The target is a DUF3224 domain-containing protein from Pseudomonadota.

Target sequence: MQAKGTFDVQLPVHSVAPGTEAAQLSRKAIHKTFQGDLVANSLGEMLASLSTIPGSAGYVAMERVEGNLAGRPGSFVLMHFGIMDRGQRTLTIQVVPDSGTGELEGLSGTMEIDIRDGQHFYLFNYQLMPTR

Starting minibinder sequence: MSADEKKVEAIFKKAFENGDTKLSKEELALLSNADRFEYLFAFFFNKIKKAEDKGDPEEVKKIREAFLNIILQGYFA

Co-folded model of the target and the binder:
């Protein structure tokens, strides 16, 4: 099954965990609003690192999405793994296993993000499996 | 400096002065072009190198935060 739409995002900077400053990581919150087939808001956390080589960076994130997916109310968690490798972008976003609630219980899937003309578009490929 | 390069410098200045700055759709659209992407990386590395040569670690940190902010909004998130 597929859900399509756009989102708006804010990434406020927050301090890293006390005593971890020497690692030189960047911590950000995630605030999103999704439009289209997914009508939801999300809150999350992000850790990022910029390498010393031009165009290389990485981030990980977790965000809880709450709202309506194609007429089904509930919530779920997405996890992100993003890499810029000397200018080449790779991004994996997956539903955390068994994180679906309400009518989204048994949700699994992957999300793709595309930025066109300054707009964030998502494509969510998902499945609703019967609970065991 | 070309008109596109001046616009990228304005985006950097905004992100450097206000570390949490949300970029506009117009600003993000400027960054999605492949040639501007390469320019952006070169621009930030030059800024980082200049700050390192001055021995200013707080400026290096601010430049890295600004660059990460732009990359995360423009290519990920």
């Amino acid at each position: 099954m597929q859900a399509k739409g756009t989102f708006d995002v804010q990434l406020p900077v927050h301090s890293v965990a006390p005593g971890t400053e020497a690692a030189q990581l960047s911590r950000k919150a995630i605030h999103k609003t999704f439009q289209g087939d997914l009508v939801a808001n999300s809150l999350g956390e992000m850790l990022a690192s910029l390498s010393t080589i031009p165009g290389s960076a990485g981030y990980v994130a977790m965000e809880r999405v709450e709202g309506n997916l194609a007429g089904r109310p509930g919530s779920f968690v997405l996890m992100h793994f993003g890499i810029m490798d000397r200018g080449q972008r790779t991004l994996t976003i997956q539903v955390v296993p068994d994180s679906g609630t309400g009518e989204l219980e048994g949700l699994s899937g992957t999300m793709e993000i595309d930025i066109r003309d300054g707009q964030h578009f998502y494509l969510f490929n998902y499945q609703l499996m019967p609970t065991r | 400096m070309s008109a596109d390069e001046k616009k990228v410098e304005a985006i950097f200045k905004k992100a450097f002065e206000n570390g949490d700055t949300k970029l506009s759709k117009e600003e993000l659209a400027l960054l999605s072009n492949a040639d501007r992407f390469e320019y952006l990386f070169a621009f930030f590395f030059n800024k980082i190198k200049k700050a390192e040569d001055k021995g200013d670690p707080e400026e290096v940190k601010k430049i890295r935060e600004a660059f990460l902010n732009i990359i995360l909004q423009g290519y990920f998130a």

All structures and outcomes described here are computed predictions, and none has been checked by experiment.

## Step 1: Positions 20 and 75

With D20->F and Y75->A, the binder underperforms the starting sequence in silico. Its loop residue D20 rests against target P12 and V13 and hydrogen-bonds to the V13 backbone, whereas phenylalanine finds no lasting partner. In helix 4, alanine keeps the backbone hydrogen bond from position 75 to target R89 but cannot reach target M84. Binder K22 and K25 also lose their hydrogen bonds. Either replacement could be responsible, and the starting design remains the parent sequence.

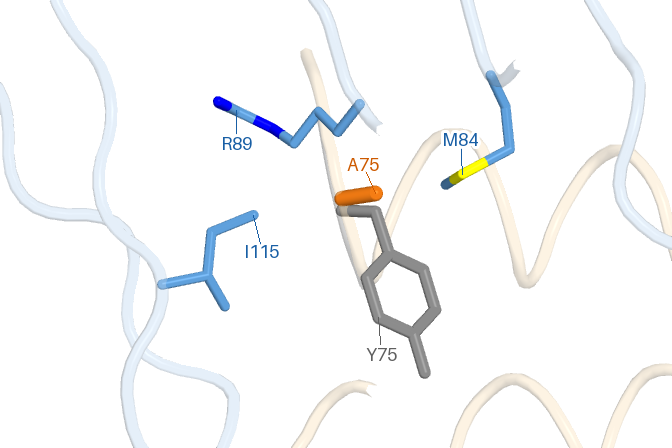
Y75->A beside target M84 and R89, with the old side chain in gray, the new one in orange and target residues in blue. Only one of the repeated predictions is pictured each time, with dashes for its possible hydrogen bonds; some don't hold up in repeat predictions, and the text doesn't count them.

## Step 2: Position 45

F45->W, in helix 3, leaves predicted binding essentially unchanged. Phenylalanine lies along target T52, I53 and P54, while the larger tryptophan meets only P54, and binder K25 loses its hydrogen bond to target Q119. These lost contacts seem to matter little. The replacement is not kept.

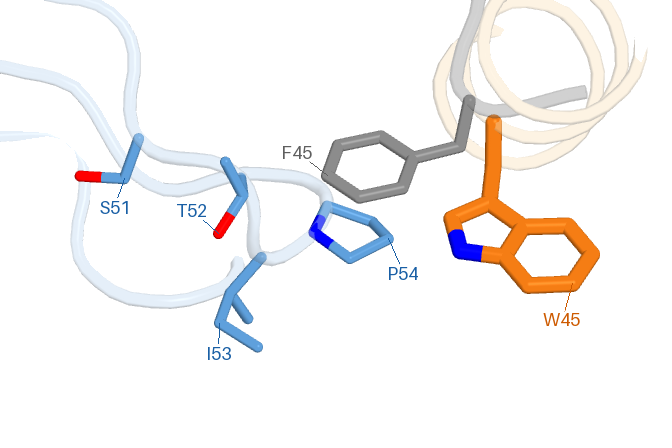
F45->W next to target T52, I53 and P54.

## Step 3: Position 41

The calculation is indifferent to F41->Y. This helix 3 ring sits against target G55, and with an added hydroxyl it also reaches target P54. A broader footprint on this loop brings no evident advantage, so the parent sequence stands.

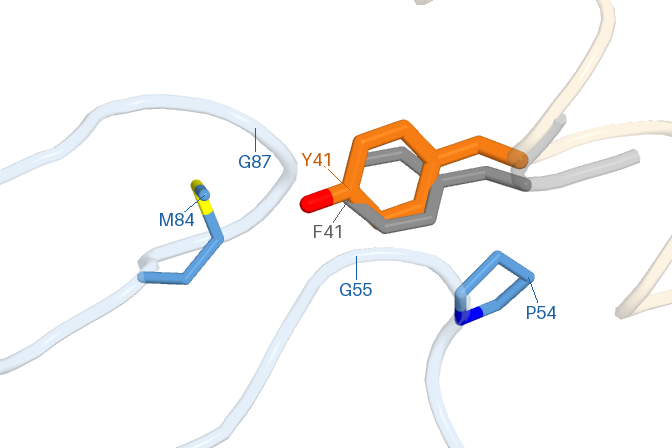
F41->Y with target P54, G55, M84 and G87.

## Step 4: Position 20

D20->N is predicted to boost binding. Asparagine, similar in size to aspartate but neutral, preserves the contact with target P12 and the hydrogen bond to the V13 backbone, though it no longer nestles against V13. Elsewhere, binder L28 gains target H120 and binder K25 loses its bond to target Q119. A plausible explanation is that an amide costs less than a carboxylate to withdraw from water beside this nonpolar loop. This variant becomes the parent sequence.

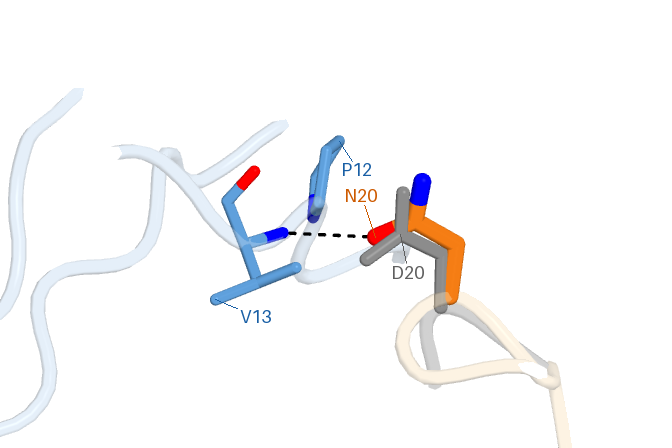
D20->N beside target P12 and V13.

## Step 5: Positions 64 and 65

Combining R64->K and E65->K in helix 4 gives a poorer predicted binder. Lysine at 64 still touches target L50 but lacks arginine's hydrogen bond to its backbone. At 65, glutamate's hydrogen bond to target S26 and salt bridge with target K28 both disappear. Reversing the charge next to a target lysine is a likely cause, although the two effects cannot be separated. Both replacements are dropped.

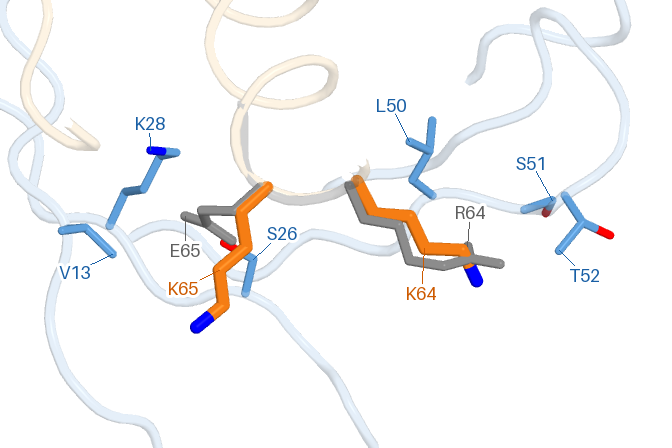
R64->K and E65->K with target S26, K28 and L50.

## Step 6: Positions 71 and 76

I71->L together with F76->K is strongly disfavored by the calculation. In the parent sequence, I71 only grazes target L50 and M84, but F76 is seated among target Y59, G82, I83, M84, R89 and L91. The variant cannot be placed reliably on the target, so its contacts are unknown. Exchanging an aromatic ring for a charge in this largely nonpolar site is the likelier problem, though I71->L may contribute. Neither is retained.

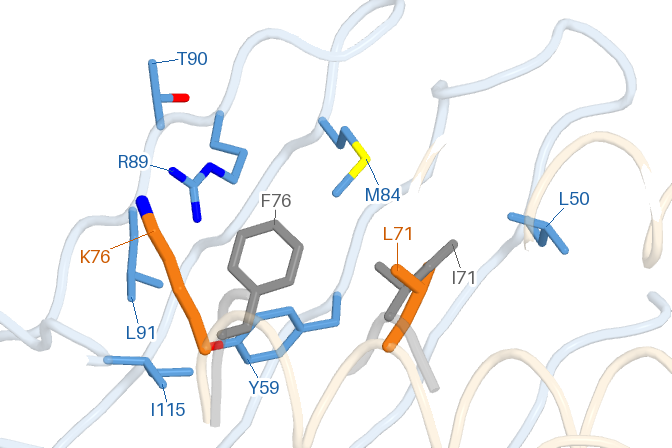
F76->K and I71->L with target L50, Y59, M84, R89 and L91.

## Step 7: Position 65

The predicted effect of E65->D is negative. Aspartate retains the hydrogen bond to target S26 and adds contact with target V13, but the salt bridge to target K28 gives way to a backbone hydrogen bond. Binder K22 also trades its bond to the target V9 backbone for contact with target Q10. Since the charge is unchanged, glutamate's extra reach appears to matter, and E65 stays.

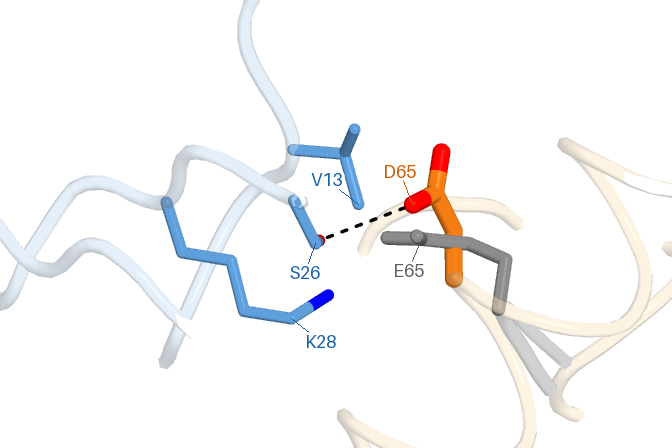
E65->D among target V13, S26 and K28.

## Step 8: Position 77

A77->F, at the binder's C terminus, is predicted to diminish binding. Alanine touches target V9 and makes a backbone hydrogen bond to target K32. Phenylalanine spreads across target V9, L11, I30, K32, M46, Y59 and H80, and the backbone bond switches to target H120. The wider contact does not explain the outcome; perhaps fitting the ring pulls the chain end from a better position. A77 is kept.

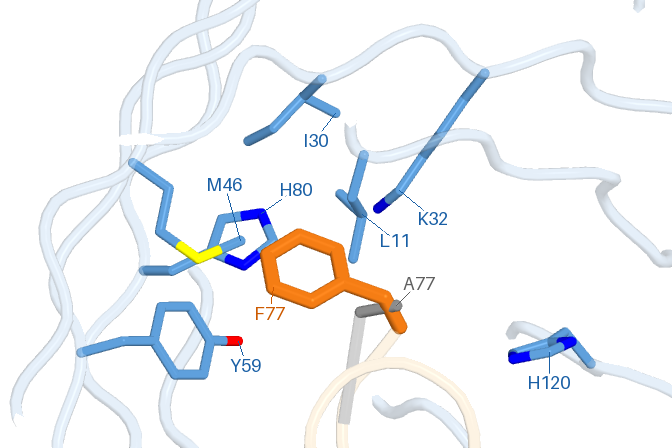
A77->F with target L11, K32, M46, Y59 and H120.

## Step 9: Positions 41 and 45

The variant carrying F41->I and F45->R performs on a par with the parent sequence in silico. F41, which now meets target G55 and M84, gives way to an isoleucine against target P54 and G55. Arginine at 45 touches target P54, just as phenylalanine does. This edge of the interface apparently needs no aromatic ring, but with no gain the pair is set aside.

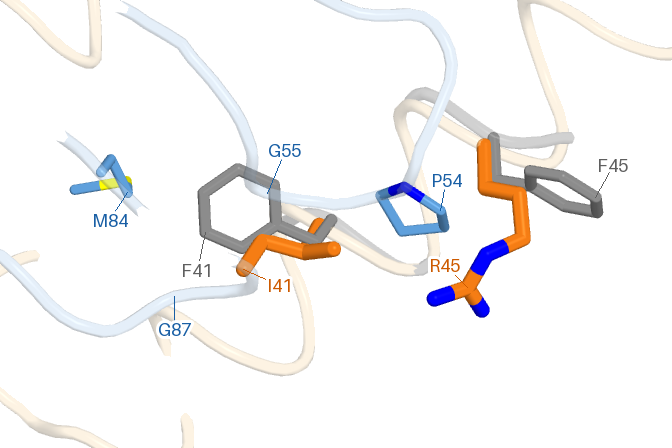
F41->I and F45->R near target P54, G55 and M84.

## Step 10: Positions 73 and 77

Q73->V with A77->L underperforms in silico. Valine keeps the backbone hydrogen bond to target H120 and adds contact with target L11. Leucine leaves target V9 for L11, K32, M46 and Y59, and its backbone bond moves from target K32 to H120. Binder N20 and K22 both lose their bonds to the target backbone. The resemblance to step 8 suggests that bulk at 77 is unhelpful, though valine may share the blame. The parent sequence is unchanged.

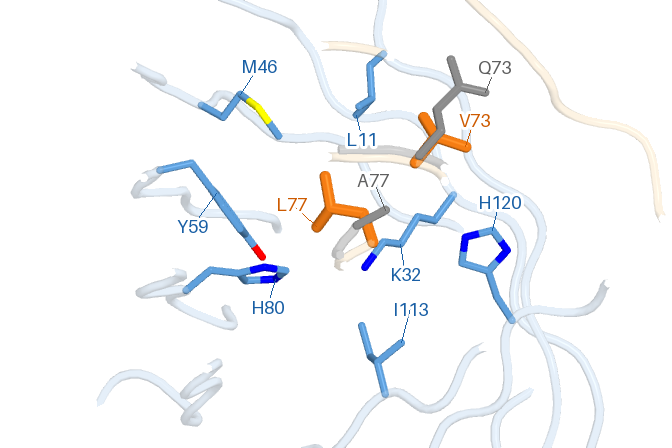
A77->L and Q73->V with target L11, K32, M46, Y59 and H120.

## Step 11: Positions 22 and 25

Introducing K22->Y and K25->D has a large negative predicted effect. Tyrosine forfeits lysine's hydrogen bond to the target V9 backbone and gains nothing stable in return. In helix 2, K25 leans on target G118, whereas aspartate merely brushes D117 and G118, where the negative charge of D117 may repel it. Binder N20 also loses its bond to target V13, suggesting that this whole flank loosens. Both lysines stay.

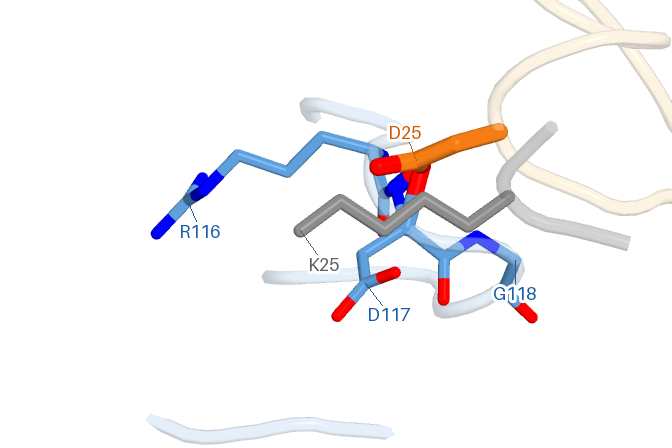
K25->D near target R116, D117 and G118, with the old binder superimposed on the new pose.

## Step 12: Positions 28 and 37

L28->Y and F37->M yield a much poorer predicted binder. Leucine in helix 2 fits against target G118 and H120, but the bulkier tyrosine holds neither. In helix 3, methionine keeps phenylalanine's contact with target M84 and gives up G87. Binder N20 and K22 lose their hydrogen bonds, and K25 leaves target G118. New contacts by binder L72 and Q73 evidently fail to compensate. The disruption cannot be assigned to either replacement alone, and both are discarded.

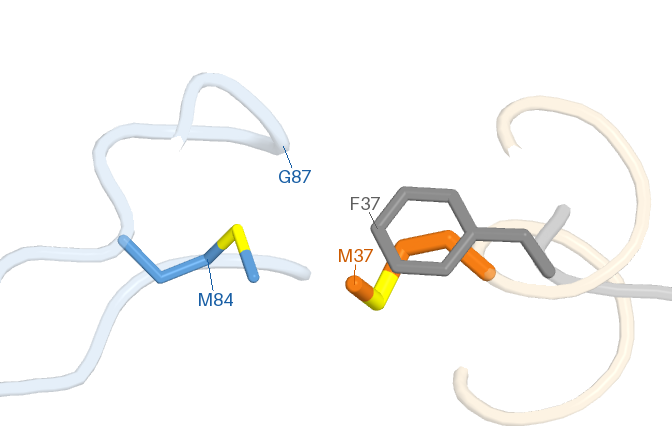
F37->M beside target M84 and G87.

## Step 13: Positions 37 and 72

F37->A paired with L72->K is predicted to diminish binding sharply. Alanine loses the ring's contacts with target M84 and G87. L72 lies against target K28, M46 and Y59; lysine loses Y59 and, although it hydrogen-bonds to target S26, brings its positive charge close to K28. Binder N20 shifts to other hydrogen-bond partners, and K22 releases target V9. Charge repulsion and lost nonpolar contact probably both contribute. Neither replacement is carried forward.

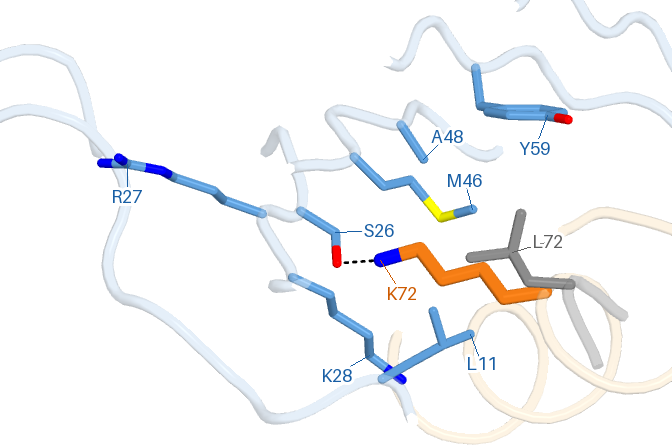
L72->K among target S26, K28, M46 and Y59.

## Step 14: Positions 41 and 75

F41->K together with Y75->F is favored by the calculation. Position 41 moves from target G55 and M84 to P54, while F75 preserves tyrosine's contact with target M84 and its backbone bond to target R89. Binder K25 regains its bond to target Q119, as L28 and F37 lose target H120 and G87, respectively. Lysine may suit a partly exposed edge, or the tyrosine hydroxyl may be a burden, but the contacts do not settle which replacement helps. Both enter the parent sequence.

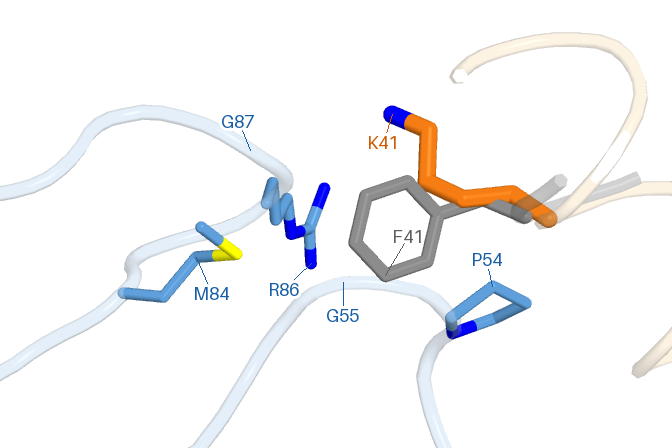
F41->K with target P54, G55 and M84.

## Step 15: Positions 67 and 77

With F67->L and A77->F, the design underperforms the new parent sequence in silico. Leucine at 67 maintains the contact with target L50. F77 occupies the same broad patch as in step 8, again moving the backbone bond from target K32 to H120. Because A77->F is also disfavored alone, it is the likelier cause. The pair is rejected.

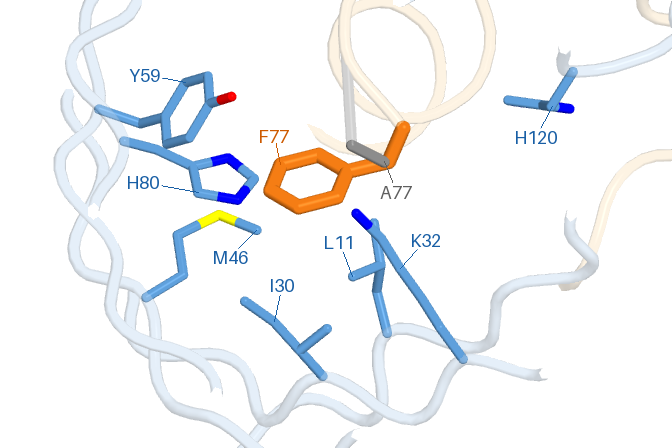
A77->F amid target L11, I30, K32, H80 and H120.

## Step 16: Positions 29 and 44

For A29->V with F44->Y, the predicted effect is negative. Valine touches target D117 as alanine does, and tyrosine adds target P54 to phenylalanine's contact with L50. Binder L28 and E65 gain contacts too, but the hydrogen bonds from N20 to target V13 and from K25 to target Q119 are lost. The added bulk may nudge the binder out of alignment, and neither replacement is adopted.

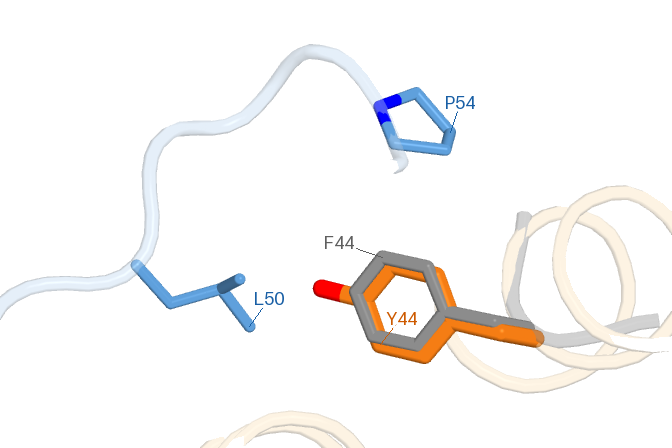
F44->Y beside target L50 and P54.

## The resulting design

The best design is that of step 14, which carries D20->N, F41->K and Y75->F. It is a far better predicted binder than the starting sequence, and its interface is modelled with confidence.

Final sequence: MSADEKKVEAIFKKAFENGNTKLSKEELALLSNADRFEYLKAFFFNKIKKAEDKGDPEEVKKIREAFLNIILQGFFA

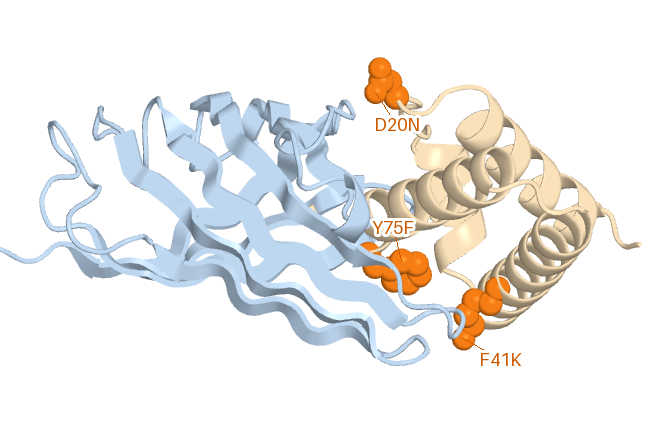
The final complex, with the target in pale blue, the binder in pale orange and the side chains of D20->N, F41->K and Y75->F as orange spheres.

The predictions favor a nonpolar center built on helix 4 and the binder's tail: aromatic F76 among target Y59, M84 and L91, aliphatic L72 against target M46 and Y59, and F75 joining F37 of helix 3 on target M84. Around it they favor well-placed polar groups, namely neutral N20 at the target V13 backbone and a glutamate at 65 long enough to pair with target K28. K22, K25, L28 and R64 also appear worth preserving, although the evidence for them, as for the center, comes from paired replacements. Positions 41 and 45 accept varied side chains, including positive ones, while 77 does best as a small alanine.

The calculations argue against positive charge at 65, 72 or 76, negative charge near target D117, and extra bulk at 28 or 77. Against this target, added contact is not expected to pay when it displaces the binder's hydrogen bonds to target V9, V13 or K32.